Side-chain changes in a nanobody against a Ribonuclease R winged-helix protein

The target is a Ribonuclease R winged-helix domain-containing protein from Paraburkholderia, possibly a single domain of it. Its site is largely helical and combines hydrophobic side chains with arginines.

Target sequence: MKRDQDLLWGILAVLEASEKGDENDDSIAAALGKTHPDVSFEAIRHHLLLLDDRGLAVQHGAGNWRITDIGHNAVASNPAHVTHMHTRLNQ

Starting nanobody (VHH): QVQLQESGGGLVQAGGSLRLSCVASGRSISGDVMVWFRQAPGKERKFVAAILGTATRYAESVKGRFTISRDNAKNTVHLQMNSLKPEDTAVYYCHSVDLSTWRDYWGKGTQVTVSS

Predicted structure:
Amino acid sequence: MKRDQDLLWGILAVLEASEKGDENDDSIAAALGKTHPDVSFEAIRHHLLLLDDRGLAVQHGAGNWRITDIGHNAVASNPAHVTHMHTRLNQ
Amino acid sequence: QVQLQESGGGLVQAGGSLRLSCVASGRSISGDVMVWFRQAPGKERKFVAAILGTATRYAESVKGRFTISRDNAKNTVHLQMNSLKPEDTAVYYCHSVDLSTWRDYWGKGTQVTVSS
Repeated sequence: MKRDQDLLWGILAVLEASEKGDENDDSIAAALGKTHPDVSFEAIRHHLLLLDDRGLAVQHGAGNWRITDIGHNAVASNPAHVTHMHTRLNQ
Repeated sequence: QVQLQESGGGLVQAGGSLRLSCVASGRSISGDVMVWFRQAPGKERKFVAAILGTATRYAESVKGRFTISRDNAKNTVHLQMNSLKPEDTAVYYCHSVDLSTWRDYWGKGTQVTVSS
């Protein structure tokens, strides 16, 4: 499965926007359907694992994910990649 | 070319301490996620610790014993390992993630051996 940079940033944006701090797989996929309508659930799971490997996201139980402090700093340091996604997710 | 060079590994008795260093050349790591991984023989590579800016994250098995830090002026990341246990025995790898491209860079690893 090829690495998709926009999908990596999109996932981080969804997780950061979470009011509860957690998002399940289905909620992440639904939110990303607004910006990545052709992306598969398998691709989303793969990119969540890539973020986990790097310490930017962490899995809490089956299918539940949250952003880490590392992930928050990545977003804060790269606002251009994420601002577009936040606008779409809130609309 | 981008290179990561680990140092500071060795043989230490249980309860002892080691300080690993990873010096980067070819690019600045100040904006990267810097990660330490470890791999015991015959096992999968495992996350140990990560740092970006002032934010840190640790594997549960090392919390309170290991500390990751960075010195951006020296383009270096460190792993201070205290209260070492035999299960900490592994090759420790330095890893950087370039957030502008999501490119990964890996060091060659440094052996840490903790004897009982």

All structures and binding effects described here are computed, and none is measured. Numbering is sequential along each chain, without an antibody scheme. Initially, the binder's CDR2 loop lies against target I70 and N73, and its CDR3 loop reaches target R3, W9 and R54. Each candidate is compared with its parent, the best design so far. Changes are always in the binder.

Candidate 1. In L52M/H95F, the original L52 contacts target I70, N73 and A74, while H95 grazes target R54. The candidate outperforms the starting design in silico and becomes the parent. M52 keeps a backbone hydrogen bond to N73 but leaves I70, and F95 rests against R54. An aromatic ring may suit arginine's flat guanidinium group, although the two changes are not separated here.

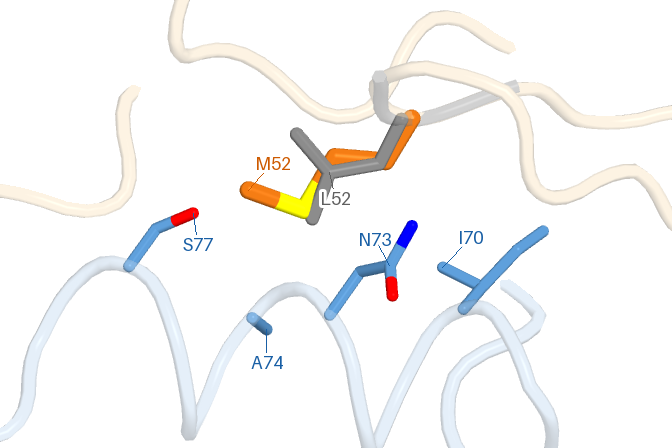
L52M beside target I70, N73 and A74, with the old side chain gray, the new one orange and target residues blue. In every panel, a dashed line is a polar contact in that particular model; a bond that most other predictions lack is treated as absent in the text.

Candidate 2. S100P replaces a CDR3 serine that only brushes target Q5. The change is computed to be favorable and is kept. P100 meets target W9 and H81 and makes a backbone hydrogen bond to W9, which binder L99 now also touches. Proline probably stiffens the loop while offering the tryptophan a nonpolar surface.

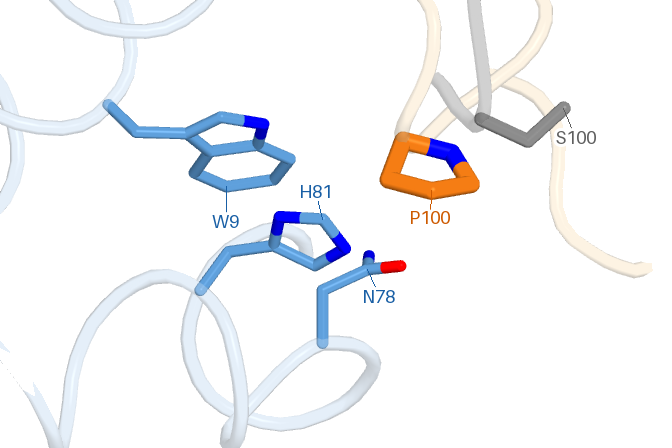
S100P with target W9, N78 and H81.

Candidate 3. G53M/R57V/T101S alters a glycine skimming target N73, an arginine against target G55 and V58, and a threonine with a backbone hydrogen bond to target Q5. Computed performance is about the same, so the parent stays. M53 contacts N73, V57 shifts to target T68 and I70, S101 keeps the bond, and binder M52 reaches I70. These rearrangements bring no evident net benefit.

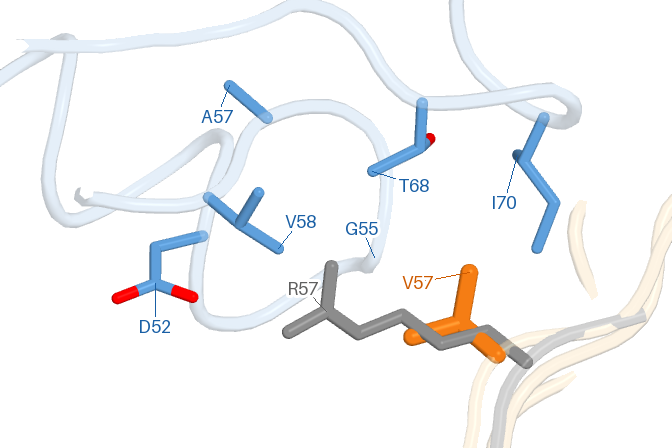
R57V with target G55, V58, T68 and I70.

Candidate 4. V33I/W102N changes a valine on target I70 and a tryptophan nestled among target Q5, L8, W9, L12, L51 and L56. This pair severely underperforms in silico and is dropped. No reliable binding geometry emerges. Small, polar asparagine probably cannot fill the hydrophobic pocket, though the larger I33 may contribute.

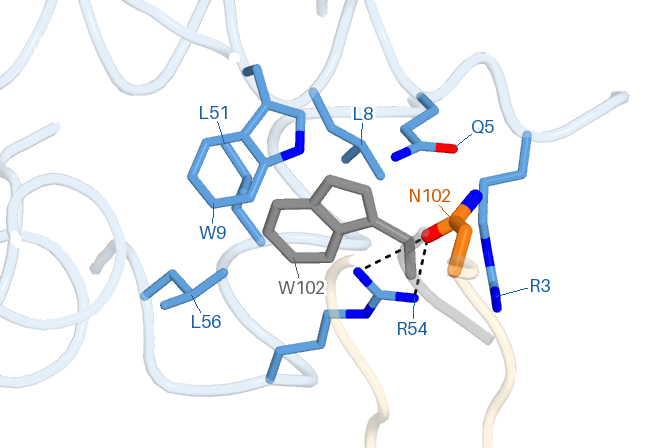
W102N with target Q5, L8, W9, L51 and L56.

Candidate 5. R57V alone removes the arginine lying against target G55 and V58. The effect is computed to be roughly neutral, and the parent is retained. V57 again contacts target T68 and I70, and binder M52 gains I70, suggesting an even trade of packing surfaces.

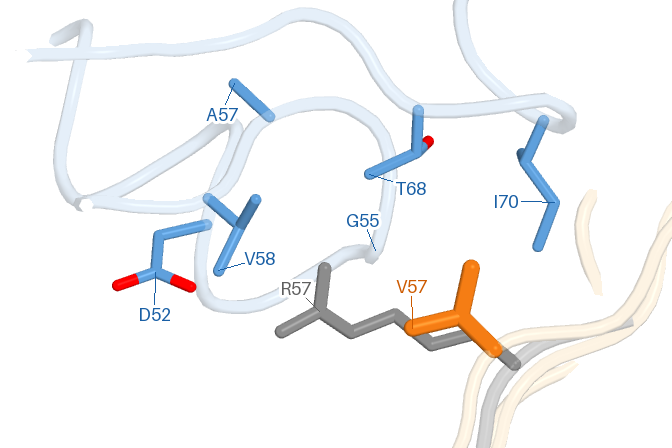
R57V near target G55, V58, T68 and I70.

Candidate 6. A55L/R57H replaces an alanine on target D69 and I70, along with the arginine on target G55 and V58. The candidate roughly matches the parent in silico and is not adopted. L55 touches target D69 and N73, and H57 touches target G55 and T68. Binder V35, F37 and M52 gain target R54, D53 and I70, respectively, but M52 loses its hydrogen bond to N73. Gains and losses may cancel.

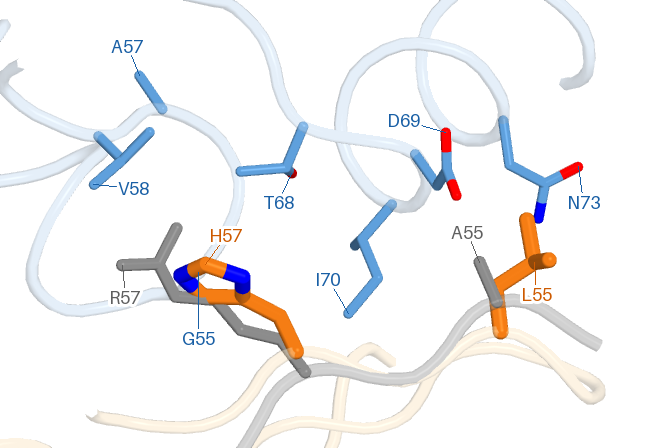
R57H and A55L with target G55, T68, D69 and N73.

Candidate 7. M52L/T101D restores leucine where methionine contacts target N73 and A74, and replaces the threonine bonded to target Q5. The prediction hardly moves, leaving the parent in place. L52 adds target I70, and both positions keep their backbone hydrogen bonds, which need no particular side chain. The tolerated reversion hints that H95F mattered more in candidate 1.

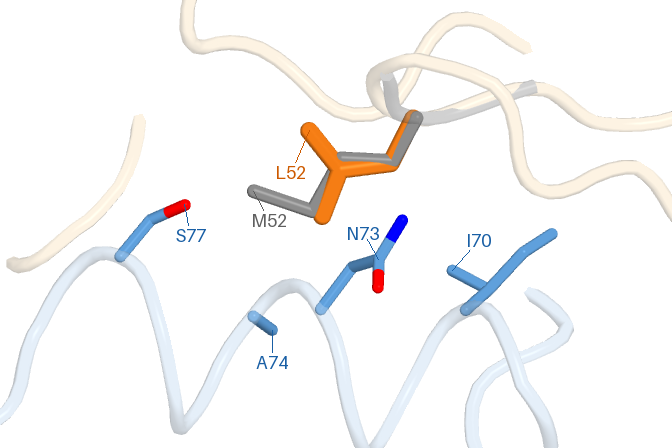
M52L with target I70, N73 and A74.

Candidate 8. A50L/I51R/A55L enlarges three CDR2 residues. A50 lightly touches target R54 and I70, I51 grazes I70, and A55 sits on target D69 and I70. The combination is computed to be strongly unfavorable and is discarded. The binder cannot be placed confidently. Since A55L is tolerated in candidate 6, crowding at position 50 or charge at 51 is the likelier cause.

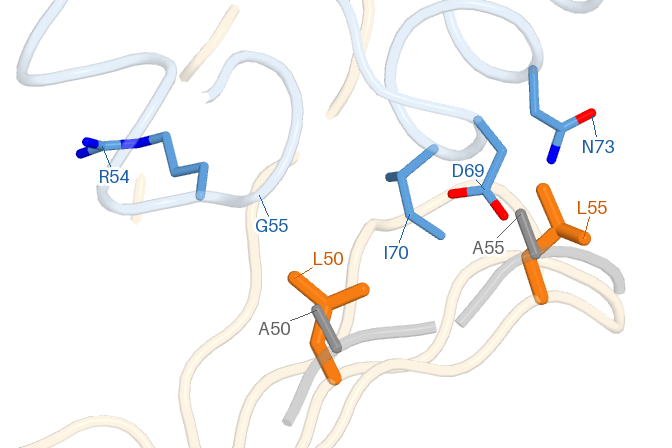
A55L and A50L with target R54, D69, I70 and N73.

Candidate 9. A55I/D104Q changes the alanine on target D69 and I70 and the aspartate that forms salt bridges with target R3 and R54. It underperforms in silico by a wide margin, and the parent stands. I55 adds target N73, but Q104 offers only a hydrogen bond to R54, and binder W102 loses its backbone bond to R3. Removing the charge between two arginines is the probable cost, although it is not isolated.

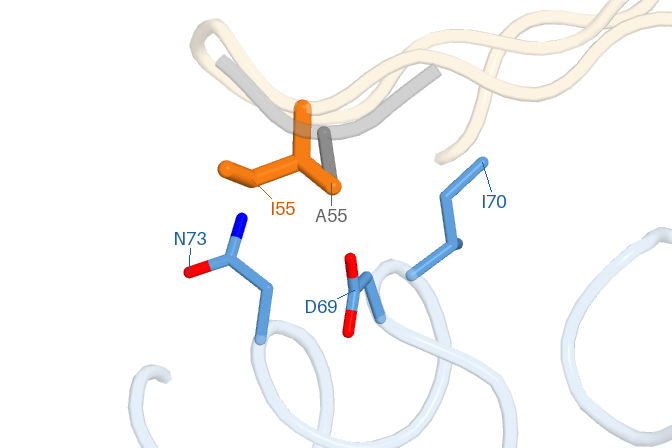
A55I with target D69, I70 and N73.

Candidate 10. In I51V/R57Y/D104P, the outgoing isoleucine brushes target I70, the arginine contacts target G55 and V58, and the aspartate pairs with target R3 and R54. The set is computed to be highly unfavorable and is not kept. No dependable complex is modelled. Proline cannot form the salt bridges and may distort CDR3, but the other changes could share responsibility.

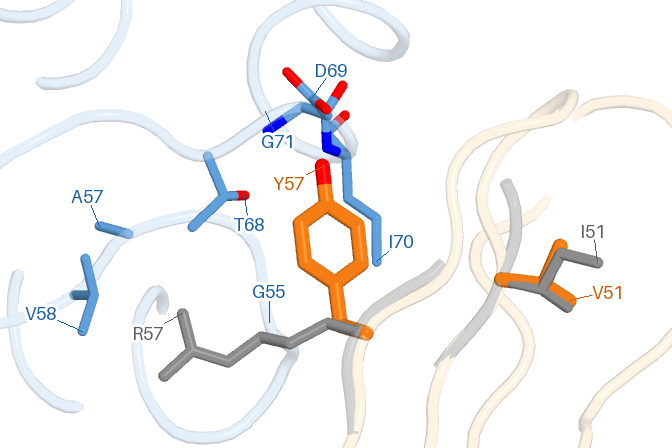
R57Y and I51V laid onto the parent's pose, near target G55, V58, T68 and I70.

Candidate 11. M52Y/F95D/W102Y replaces the methionine on target N73 and A74, the phenylalanine on target R54, and the pocket-filling tryptophan. The candidate greatly underperforms in silico and is set aside. Its placement is too uncertain to assign contacts. A less completely filled pocket is plausible, as are lost aromatic packing at position 95 and crowding at 52.

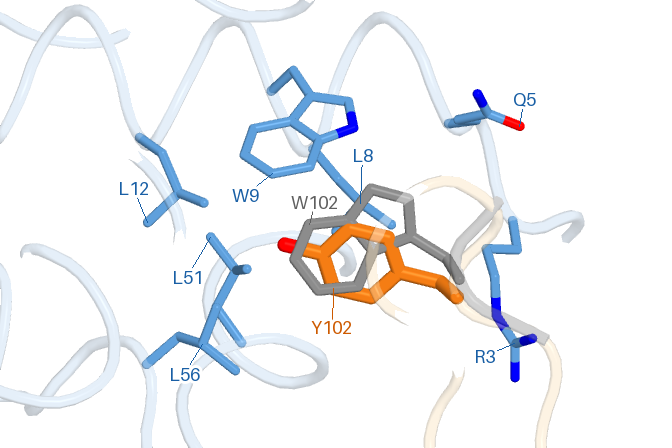
W102Y with target L8, W9, L12, L51 and L56.

Candidate 12. V33D puts aspartate where a CDR1 valine rests on target I70. This single change is computed to be very unfavorable and is rejected. No credible pose results. Burying a carboxylate against isoleucine would strip away its water without supplying a polar partner, which likely explains the loss.

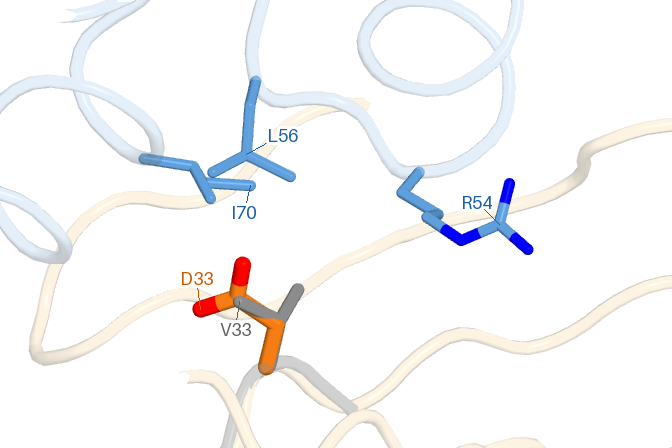
V33D laid onto the parent's pose, near target R54, L56 and I70.

Candidate 13. R57V/D98E/T101S changes the arginine on target G55 and V58, an aspartate without stable target contact, and the threonine bonded to target Q5. It outperforms the parent in silico, and all three changes carry forward. V57 contacts target T68 and I70, binder M52 gains I70, and S101 retains the bond. Comparison with candidates 3 and 5 points toward D98E, yet E98 has no steady partner either, so the contacts do not explain the gain.

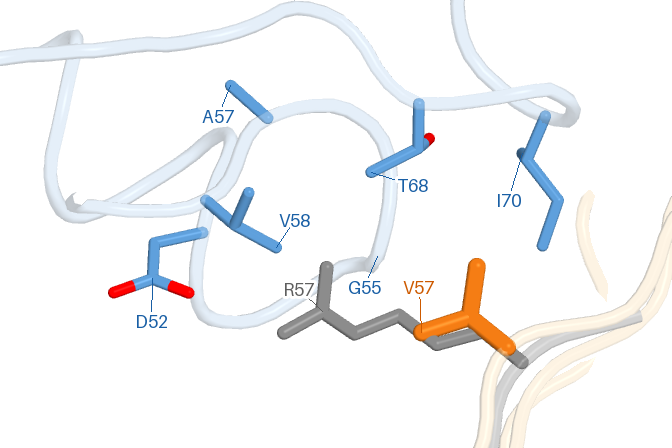
R57V beside target G55, V58, T68 and I70.

Candidate 14. G53M adds a side chain at a CDR2 position with no persistent target contact in the new parent. The change is about neutral in silico and is left out. M53 reaches target N73, but this contact may be too peripheral to repay ordering a flexible methionine.

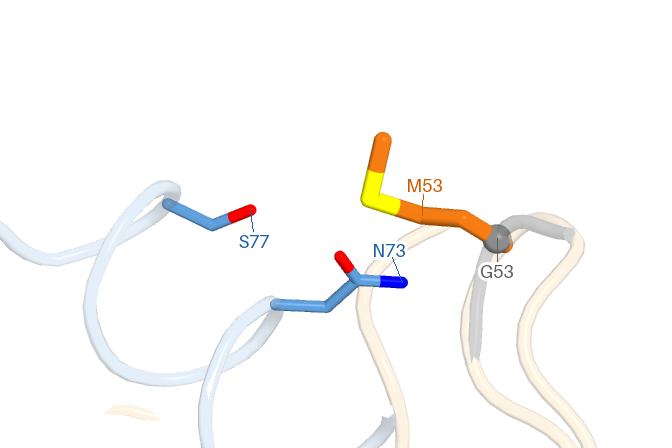
G53M with target N73 and S77.

Candidate 15. A50M/D104E lengthens both the alanine grazing target R54 and I70 and the aspartate bridging target R3 and R54. Together they are computed to be sharply unfavorable, and neither is retained. The model finds no convincing arrangement. With charge preserved, the likely causes are bulk at position 50, as suspected in candidate 8, or a displaced carboxylate at 104.

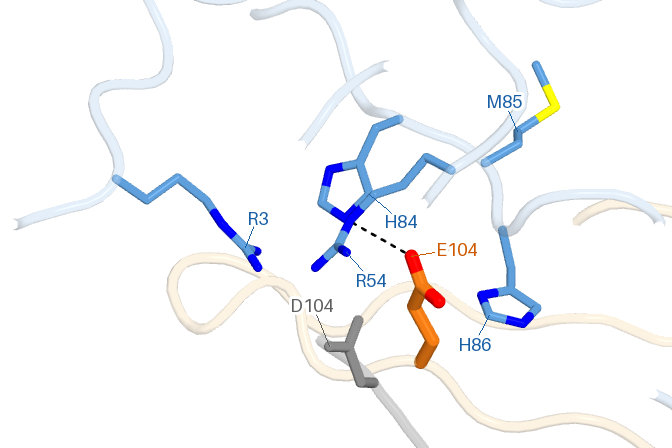
D104E with target R3 and R54.

Candidate 16. V35L/W102Y changes a valine against target R54 and the tryptophan in the target's leucine-lined pocket. The candidate underperforms in silico, so the parent remains. L35 still touches R54, but Y102 keeps only target L8 and W9. Binder F47 loses target G55, and the backbone bond to target Q5 passes from binder S101 to P100. Tyrosine seems too small and polar for the pocket, though V35L may also contribute.

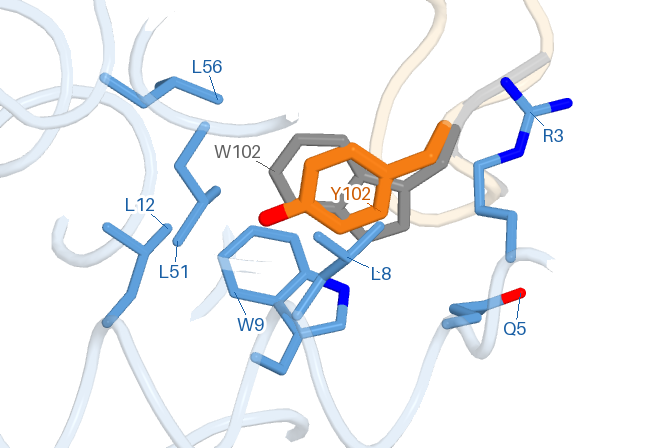
W102Y among target Q5, L8, W9, L12, L51 and L56.

The best design is candidate 13, which carries L52M/R57V/H95F/D98E/S100P/T101S. It far outperforms the starting design in silico, and its interface is predicted with moderate confidence.

Final sequence: QVQLQESGGGLVQAGGSLRLSCVASGRSISGDVMVWFRQAPGKERKFVAAIMGTATVYAESVKGRFTISRDNAKNTVHLQMNSLKPEDTAVYYCFSVELPSWRDYWGKGTQVTVSS

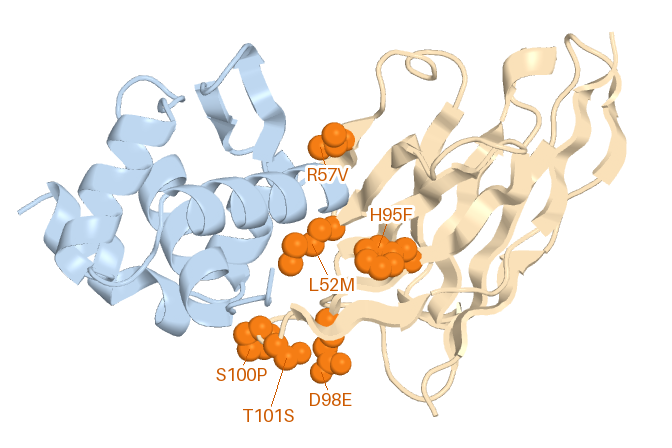
The final complex, with the target pale blue, the binder pale orange and side chains that differ from the start as orange spheres.

The predictions favor a binder whose CDR3 places W102 in the pocket of target L8, W9, L12, L51 and L56, and D104 between target R3 and R54. Every candidate altering either residue underperforms, though always alongside other changes. They also favor proline at position 100 against target W9, a nonpolar residue such as valine at 33 against target I70, and probably phenylalanine at 95 against target R54. Glutamate at 98 may help indirectly. Binder positions 52, 53, 55, 57 and 101 tolerate some substitutions, but extra contacts there bring little predicted benefit by themselves. The predictions disfavor aspartate at 33 and, less certainly, bulk at 50, a smaller side chain at 102, and altered charge or reach at 104.